# A nanobody against a pyruvate kinase C-terminal domain protein

Our target was a pyruvate kinase C-terminal domain-containing protein from aphids of the subfamily Aphidinae, and the sequence may represent just one domain of it. The site combined a strand and nearby loops with helices bearing aromatic and positively charged side chains.

The target sequence: MLCFQSKPKIDPAHAVSIGCVEVSFKCHAAAIIVITTSGLLAQLIARYRPRRPVLAIVRHGKSARKLSVWRNVIALQYIDPIENIWSKEIENRTRFAMDFGKRKGILHQGNLVLHMSCSKQNAGLTP

The starting nanobody: QVQLVESGGGLVQPGGSLRLSCAASGSDSDIFRQGWYRQAPGEQRESVASMYYYDYINYADSVKGRFTISRDNAKNTVALQMNSLKPEDTAVYYCHAGALDGNILENYWGQGTQVTVSS

Predicted complex (target, then binder):
């Protein structure tokens, strides 16, 4: 990738985002689900041009609207009650995104999806 | 764009029943989520009941067993059957819908209908 603009130096978030996109190509992921607070992780992933949709789940409408400028991102504002246990919050948002993807024909039974969380830089694979 | 119209509010005695209805209209036919929220004076708006695609339903703990949400897909309406009403259920009830507009899932609100539970 050649850059012709003044940009920040590559940092771990950019490296993880590039890796996420490359893994999505190799494993033929049907979508990348991104659970994020600010939207930054979803923007970085979108910047590196995955072939499949990025489903970005945020709680703030402002973040969702910022993400909507990326044509490969579908921004989902999640307004259900906040869970005190973070793992349950992630599980609930993931279920929400999976249901949306199925309704839109993005996801089918047996498809592989990548999961990315803004608070942990761990790439996850789930059915 | 989705437009939401509520009906069915009113005054009822404790222990009574009311049925709220919400009709959705507009050029955006892809409603993913519909539900009901309520707001009592001086309080924050709170979720009461919501229905997702494939009829997944979630209720606030305070209304479980007394309220039932249902949908008529042919009429694009969502109803809230409220039984065994209590004075603490007194609030303005708002219809809510989540619908896809381009690449963003937008949230739409009705103007609200008053429910008053008083002897």

Numbering ran sequentially along each chain, without an antibody scheme. Whether an edit helped or hurt binding was a computed prediction, as were the structures, and none of it was checked by experiment.

At the outset, the binder's recognition loops CDR1 and CDR2 faced the target helix carrying Phe96, Phe100, Arg103 and Lys104. CDR3 touched that helix too, and made backbone hydrogen bonds with the target strand at Ala75. Each variant was built on, and compared with, the best design so far, which we'll call the working design.

## Along the aromatic and basic helix

The first variant, F32Y in CDR1, scored far below the starting design. Binder Phe32 had rested against target Phe96, Asp99, Phe100 and Arg103. Tyrosine added only a hydroxyl, yet the complex could no longer be modelled reliably, so there were no new contacts to explain the result.

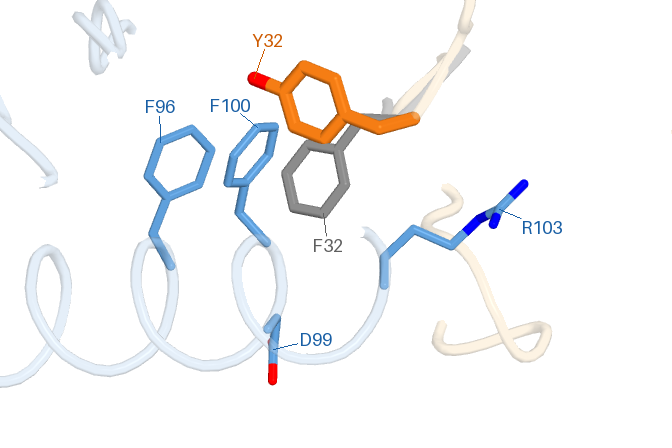
Binder edit F32Y, with the old side chain in gray, the new one in orange, and target Phe96, Asp99, Phe100 and Arg103 in blue. Here and below, any dashes link polar atoms that lie close in one sampled model; only those that persist from model to model count as bonds in the text.

Pairing I31F in CDR1 with L100K in CDR3 was strongly disfavored by the calculation. Binder Ile31 had only grazed target Arg103, while binder Leu100 lay against target Phe100 and Lys104. No dependable arrangement emerged. A lysine beside a target lysine might have been repelled, but the bulkier phenylalanine could also have contributed.

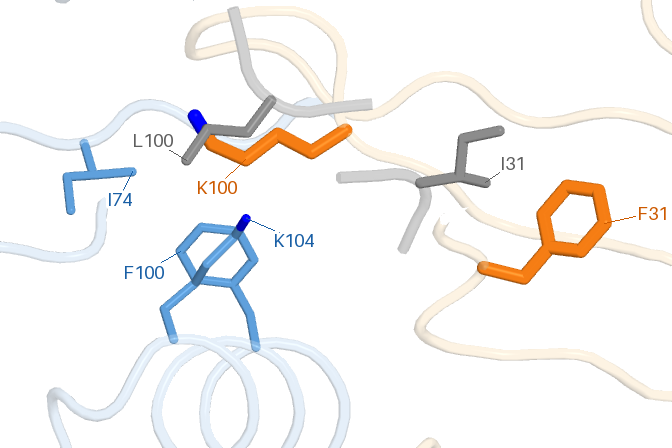
Binder edits L100K and I31F, with target Ile74, Phe100 and Lys104.

F32P together with L100N was computed to be highly unfavorable. Both original side chains had touched target Phe100, and the variant could not be placed with confidence. Proline restricts the backbone and asparagine is polar, so either could have spoiled this hydrophobic contact.

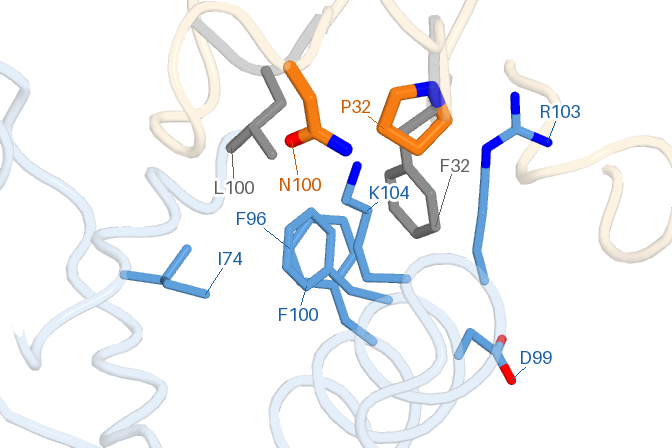
F32P and L100N laid onto the earlier pose, near target Phe96, Phe100, Arg103 and Lys104.

Y54D, in CDR2, scored above the starting design and became the working design. Binder Tyr54 had merely brushed target Lys102. The aspartate lay against target Arg103 and formed a salt bridge with it, while binder Tyr53 gained a hydrogen bond to that arginine's backbone. Trading a little-used ring for a complementary charge plausibly explained the gain.

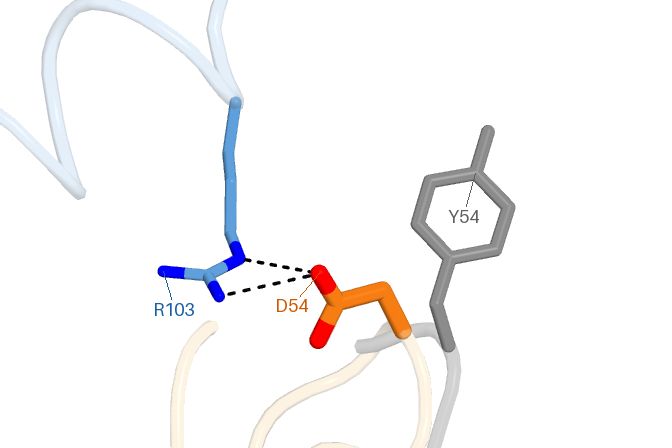
Y54D beside target Arg103, with the old binder laid onto the new pose.

On this background, F32Y was strongly favored by the calculation and was carried forward. Binder Phe32 had by now been touching target Phe100 and Arg103; tyrosine kept both and reached target Lys104 as well. Binder Gln44, in the framework, also gained packing against target Ile82. Notice that the same edit had scored poorly before Y54D. Perhaps the aspartate had settled the loops where the hydroxyl could be accommodated.

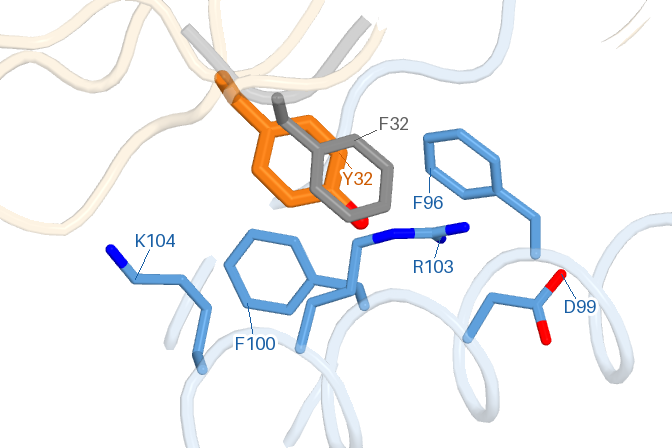
F32Y among target Phe96, Asp99, Phe100, Arg103 and Lys104.

Y32Q fell far below the new working design. Glutamine retained target Phe100 but gave up target Arg103 and Lys104, and binder Gln44 lost its hold on target Pro81 and Ile82. A flexible polar chain apparently could not replace the ring's broad surface.

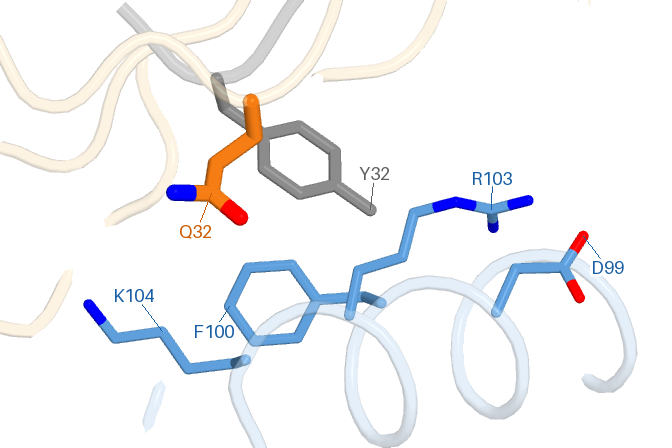
Y32Q with target Asp99, Phe100, Arg103 and Lys104.

## CDR3 at the other helix

The calculation strongly disfavored I104K. Binder Ile104 had nestled against target Ala64, Arg65 and Ser68, and the variant yielded no trustworthy pose. Lysine probably sacrificed compact hydrophobic packing while bringing a positive charge close to the target arginine.

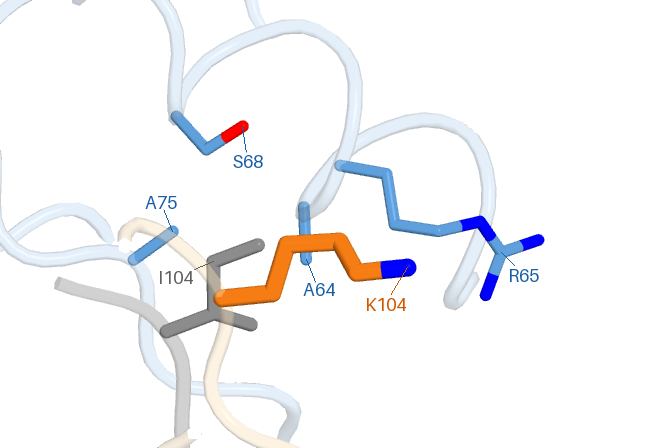
I104K laid onto the earlier pose, with target Ala64, Arg65, Ser68 and Ala75.

## Around target Arg103 and across to the strand

Back in CDR2, D54Q was computed to be very unfavorable. Binder Asp54 had been salt-bridged to target Arg103, and with glutamine the binder's placement became uncertain. Glutamine can form hydrogen bonds but is neutral, which suggested that the charge mattered.

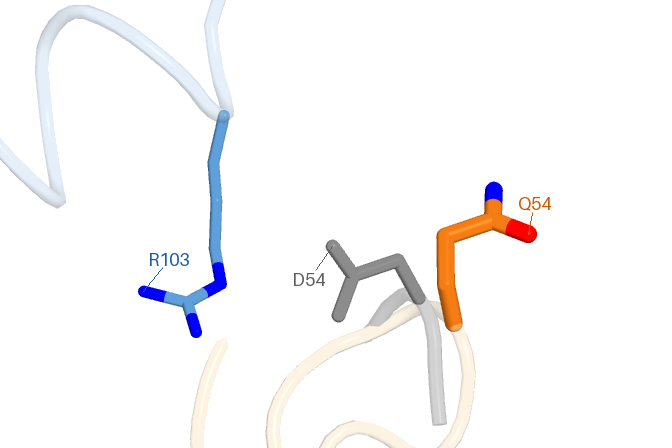
D54Q superimposed on the earlier pose beside target Arg103.

Nearby, Y52L scored far below the working design. Binder Tyr52, which had started against target Phe96, lay on target Arg103 at this stage. Leucine touched target Asp99 instead, and binder Gln44 lost its contacts with target Pro81 and Ile82. The flat ring may have suited the arginine better than a branched chain did.

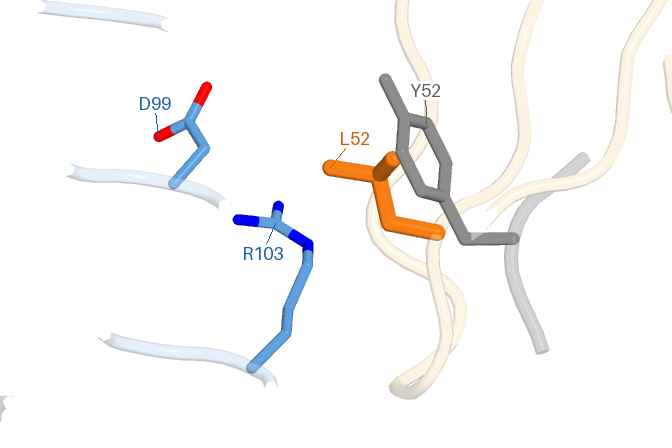
Y52L with target Asp99 and Arg103.

Combining D54G with the CDR3 edit L105E was heavily disfavored. Glycine lost the salt bridge to target Arg103. Binder Leu105 had paired its backbone with target Ala75 and packed against target Leu76 and Phe96; glutamate instead hydrogen-bonded to the backbone of target Gln77. The binder shifted, its Tyr32 moving from target Arg103 and Lys104 to target Leu76 and Phe96. Either the missing salt bridge or a charge at a hydrophobic patch could have been responsible.

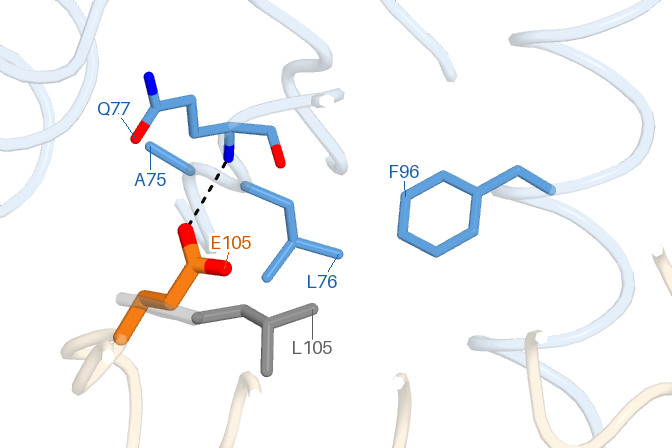
L105E with target Ala75, Leu76, Gln77 and Phe96.

Y52H scored below the working design. Histidine lay against target Arg103 just as tyrosine had, so the contacts did not explain the drop, although its smaller ring may have covered the arginine less well.

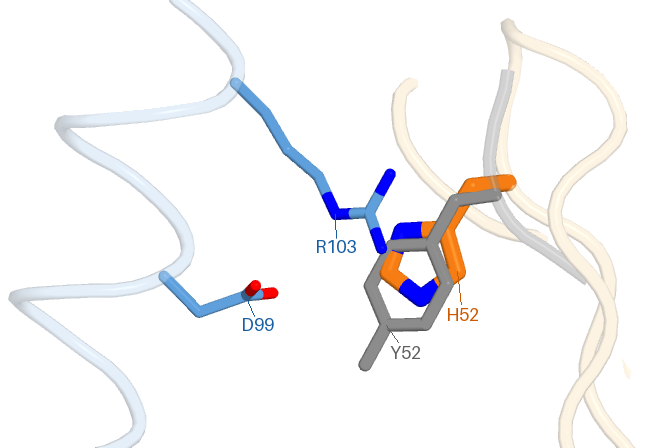
Y52H near target Asp99 and Arg103.

The variant carrying Y53S and L100D was computed to be strongly unfavorable. Binder Tyr53 had leaned on target Arg103 and Lys104 and hydrogen-bonded to the arginine's backbone, while binder Leu100 had met target Phe100 and Lys104. No reliable complex was predicted. Both edits removed packing surface, and an acid near the target lysine evidently did not compensate, though their effects could not be separated.

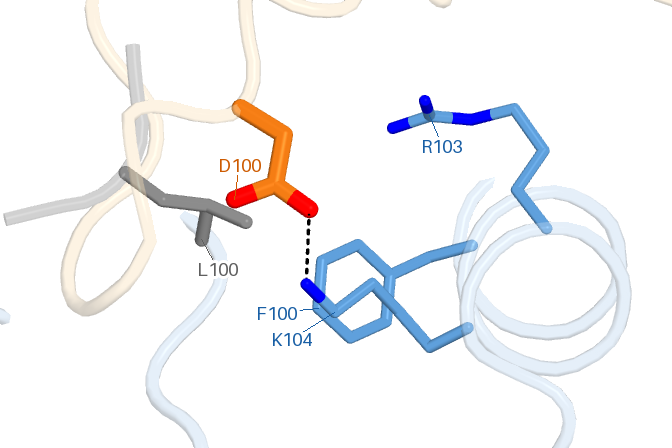
L100D with target Phe100, Arg103 and Lys104.

## CDR1 and CDR2 against the helix

Y32V was disfavored by a wide margin. Where binder Tyr32 had spanned target Phe100, Arg103 and Lys104, valine reached only the lysine. Binder Tyr53 also lost its contacts with target Arg103. Hydrophobic character without the ring's reach seemed insufficient.

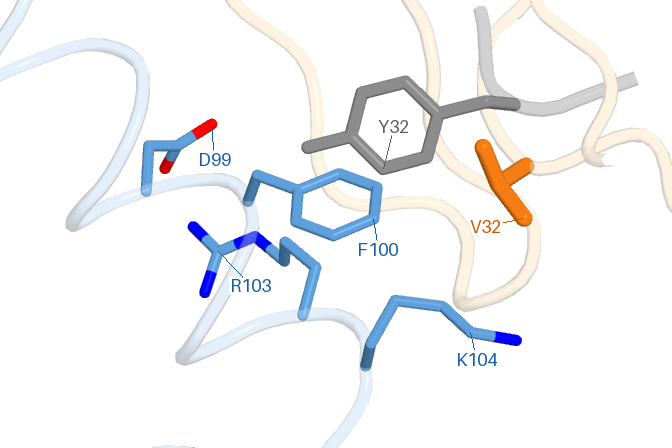
Y32V alongside target Asp99, Phe100, Arg103 and Lys104.

At the same position, Y32R scored far below the working design. No credible pose was found to replace the tyrosine's packing. Arginine had length, but its charge would probably have been unwelcome beside target Arg103 and Lys104.

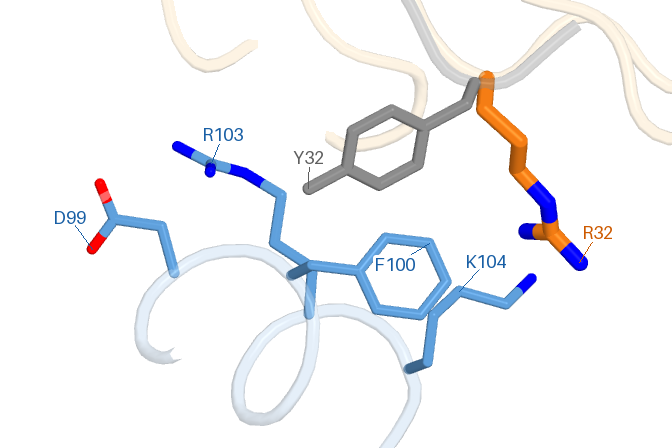
Y32R laid onto the earlier pose, with target Asp99, Phe100, Arg103 and Lys104.

Y52I was computed to be unfavorable. Isoleucine kept the contact with target Arg103, but the surroundings changed. Among the gains, binder Arg33 formed a salt bridge with target Asp80; among the losses, binder Tyr32 left target Lys104. Binder Tyr53 exchanged its hydrogen bond to the backbone of target Arg103 for one to target Lys104. These mixed changes offered no single explanation.

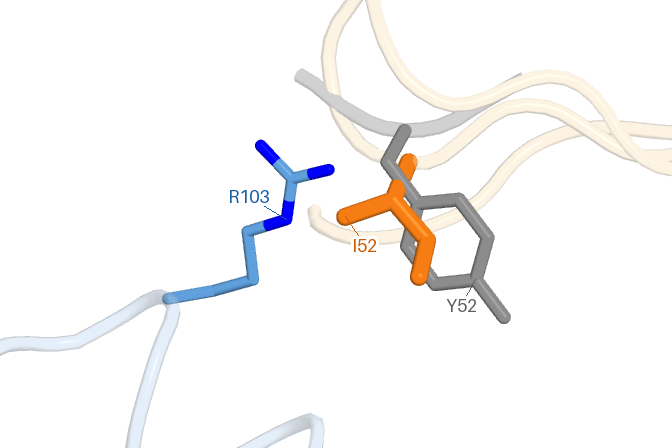
Y52I next to target Arg103.

D54W was strongly disfavored by the calculation. Tryptophan replaced the small acid that had paired with target Arg103, and the binder could not be positioned reliably. Bulk may have mattered, but what tryptophan shared with tyrosine, glutamine and glycine here was the lack of a negative charge.

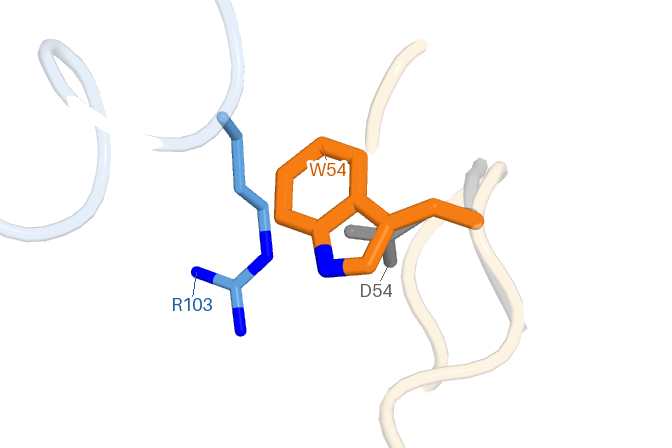
D54W superimposed on the earlier pose, with target Arg103.

## The target backbone beside CDR3, and the CDR2 flank

N103F, in CDR3, scored far below the working design. Binder Asn103 had hydrogen-bonded to the backbone of target Ser68, Trp70 and Val73. Phenylalanine kept the main-chain pairing with target Ala75 and touched target Ile74, but its ring could not supply those side-chain hydrogen bonds, a likely reason for the loss.

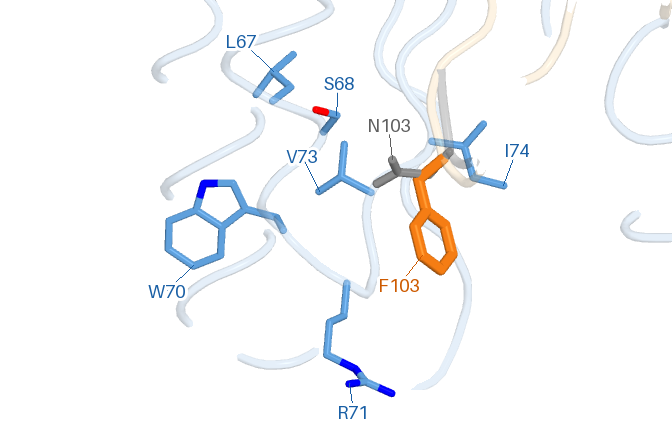
N103F with target Ser68, Trp70, Val73 and Ile74.

Y56D in CDR2, together with N103R, was favored by the calculation, and both edits were kept. Binder Tyr56 had rested on target Arg103; aspartate preserved that contact and added a salt bridge. The binder's own new Arg103 retained hydrogen bonds to the backbone of target Ser68, Val73 and Ala75, lost the one to target Trp70, and packed against target Val73 in place of Ser68. Both changes were chemically plausible, but neither was tried alone.

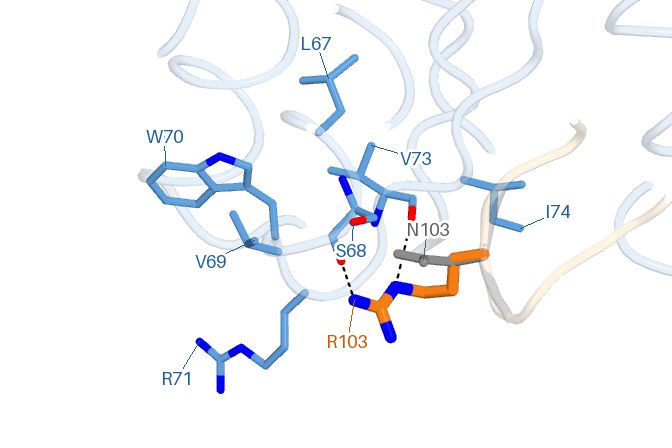
N103R with target Ser68, Val69, Trp70 and Val73.

## The whole interface

That variant was the best overall. It carried F32Y, Y54D, Y56D and N103R, and its predicted binding was far better than that of the start, with a confidently modelled interface.

The final sequence: QVQLVESGGGLVQPGGSLRLSCAASGSDSDIYRQGWYRQAPGEQRESVASMYYDDDINYADSVKGRFTISRDNAKNTVALQMNSLKPEDTAVYYCHAGALDGRILENYWGQGTQVTVSS

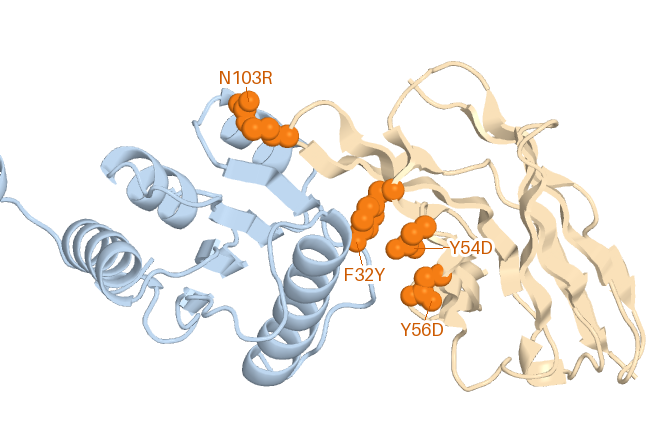
The final complex, with the target in pale blue, the binder in pale orange, and side chains that differ from the start as orange spheres.

So what did this target want? Around its Arg103, the predictions favored a combination of acids and rings: aspartate at binder position 54, tyrosine at 52 and, once that aspartate was present, tyrosine at 32. Aspartate at binder position 56 fitted the same pattern, and binder Tyr53 and Leu100 supplied packing on that helix, although these positions were only ever edited in pairs.

Along CDR3, the predictions favored a hydrogen-bond donor at binder position 103, facing the target backbone, and hydrophobic side chains at 104 and, less certainly, 105. The modelled interface continued through binder Glu106, salt-bridged to target Arg65, and binder Tyr37, Gln44, His96, Asn107 and Trp109 along the target loop from Ile79 to Ile82, none of which was edited.

The predictions argued against removing the ring at binder position 32 or 52, neutralizing 54, putting a nonpolar ring at 103, or placing positive charge at 32 or 104, beside the target's own basic residues.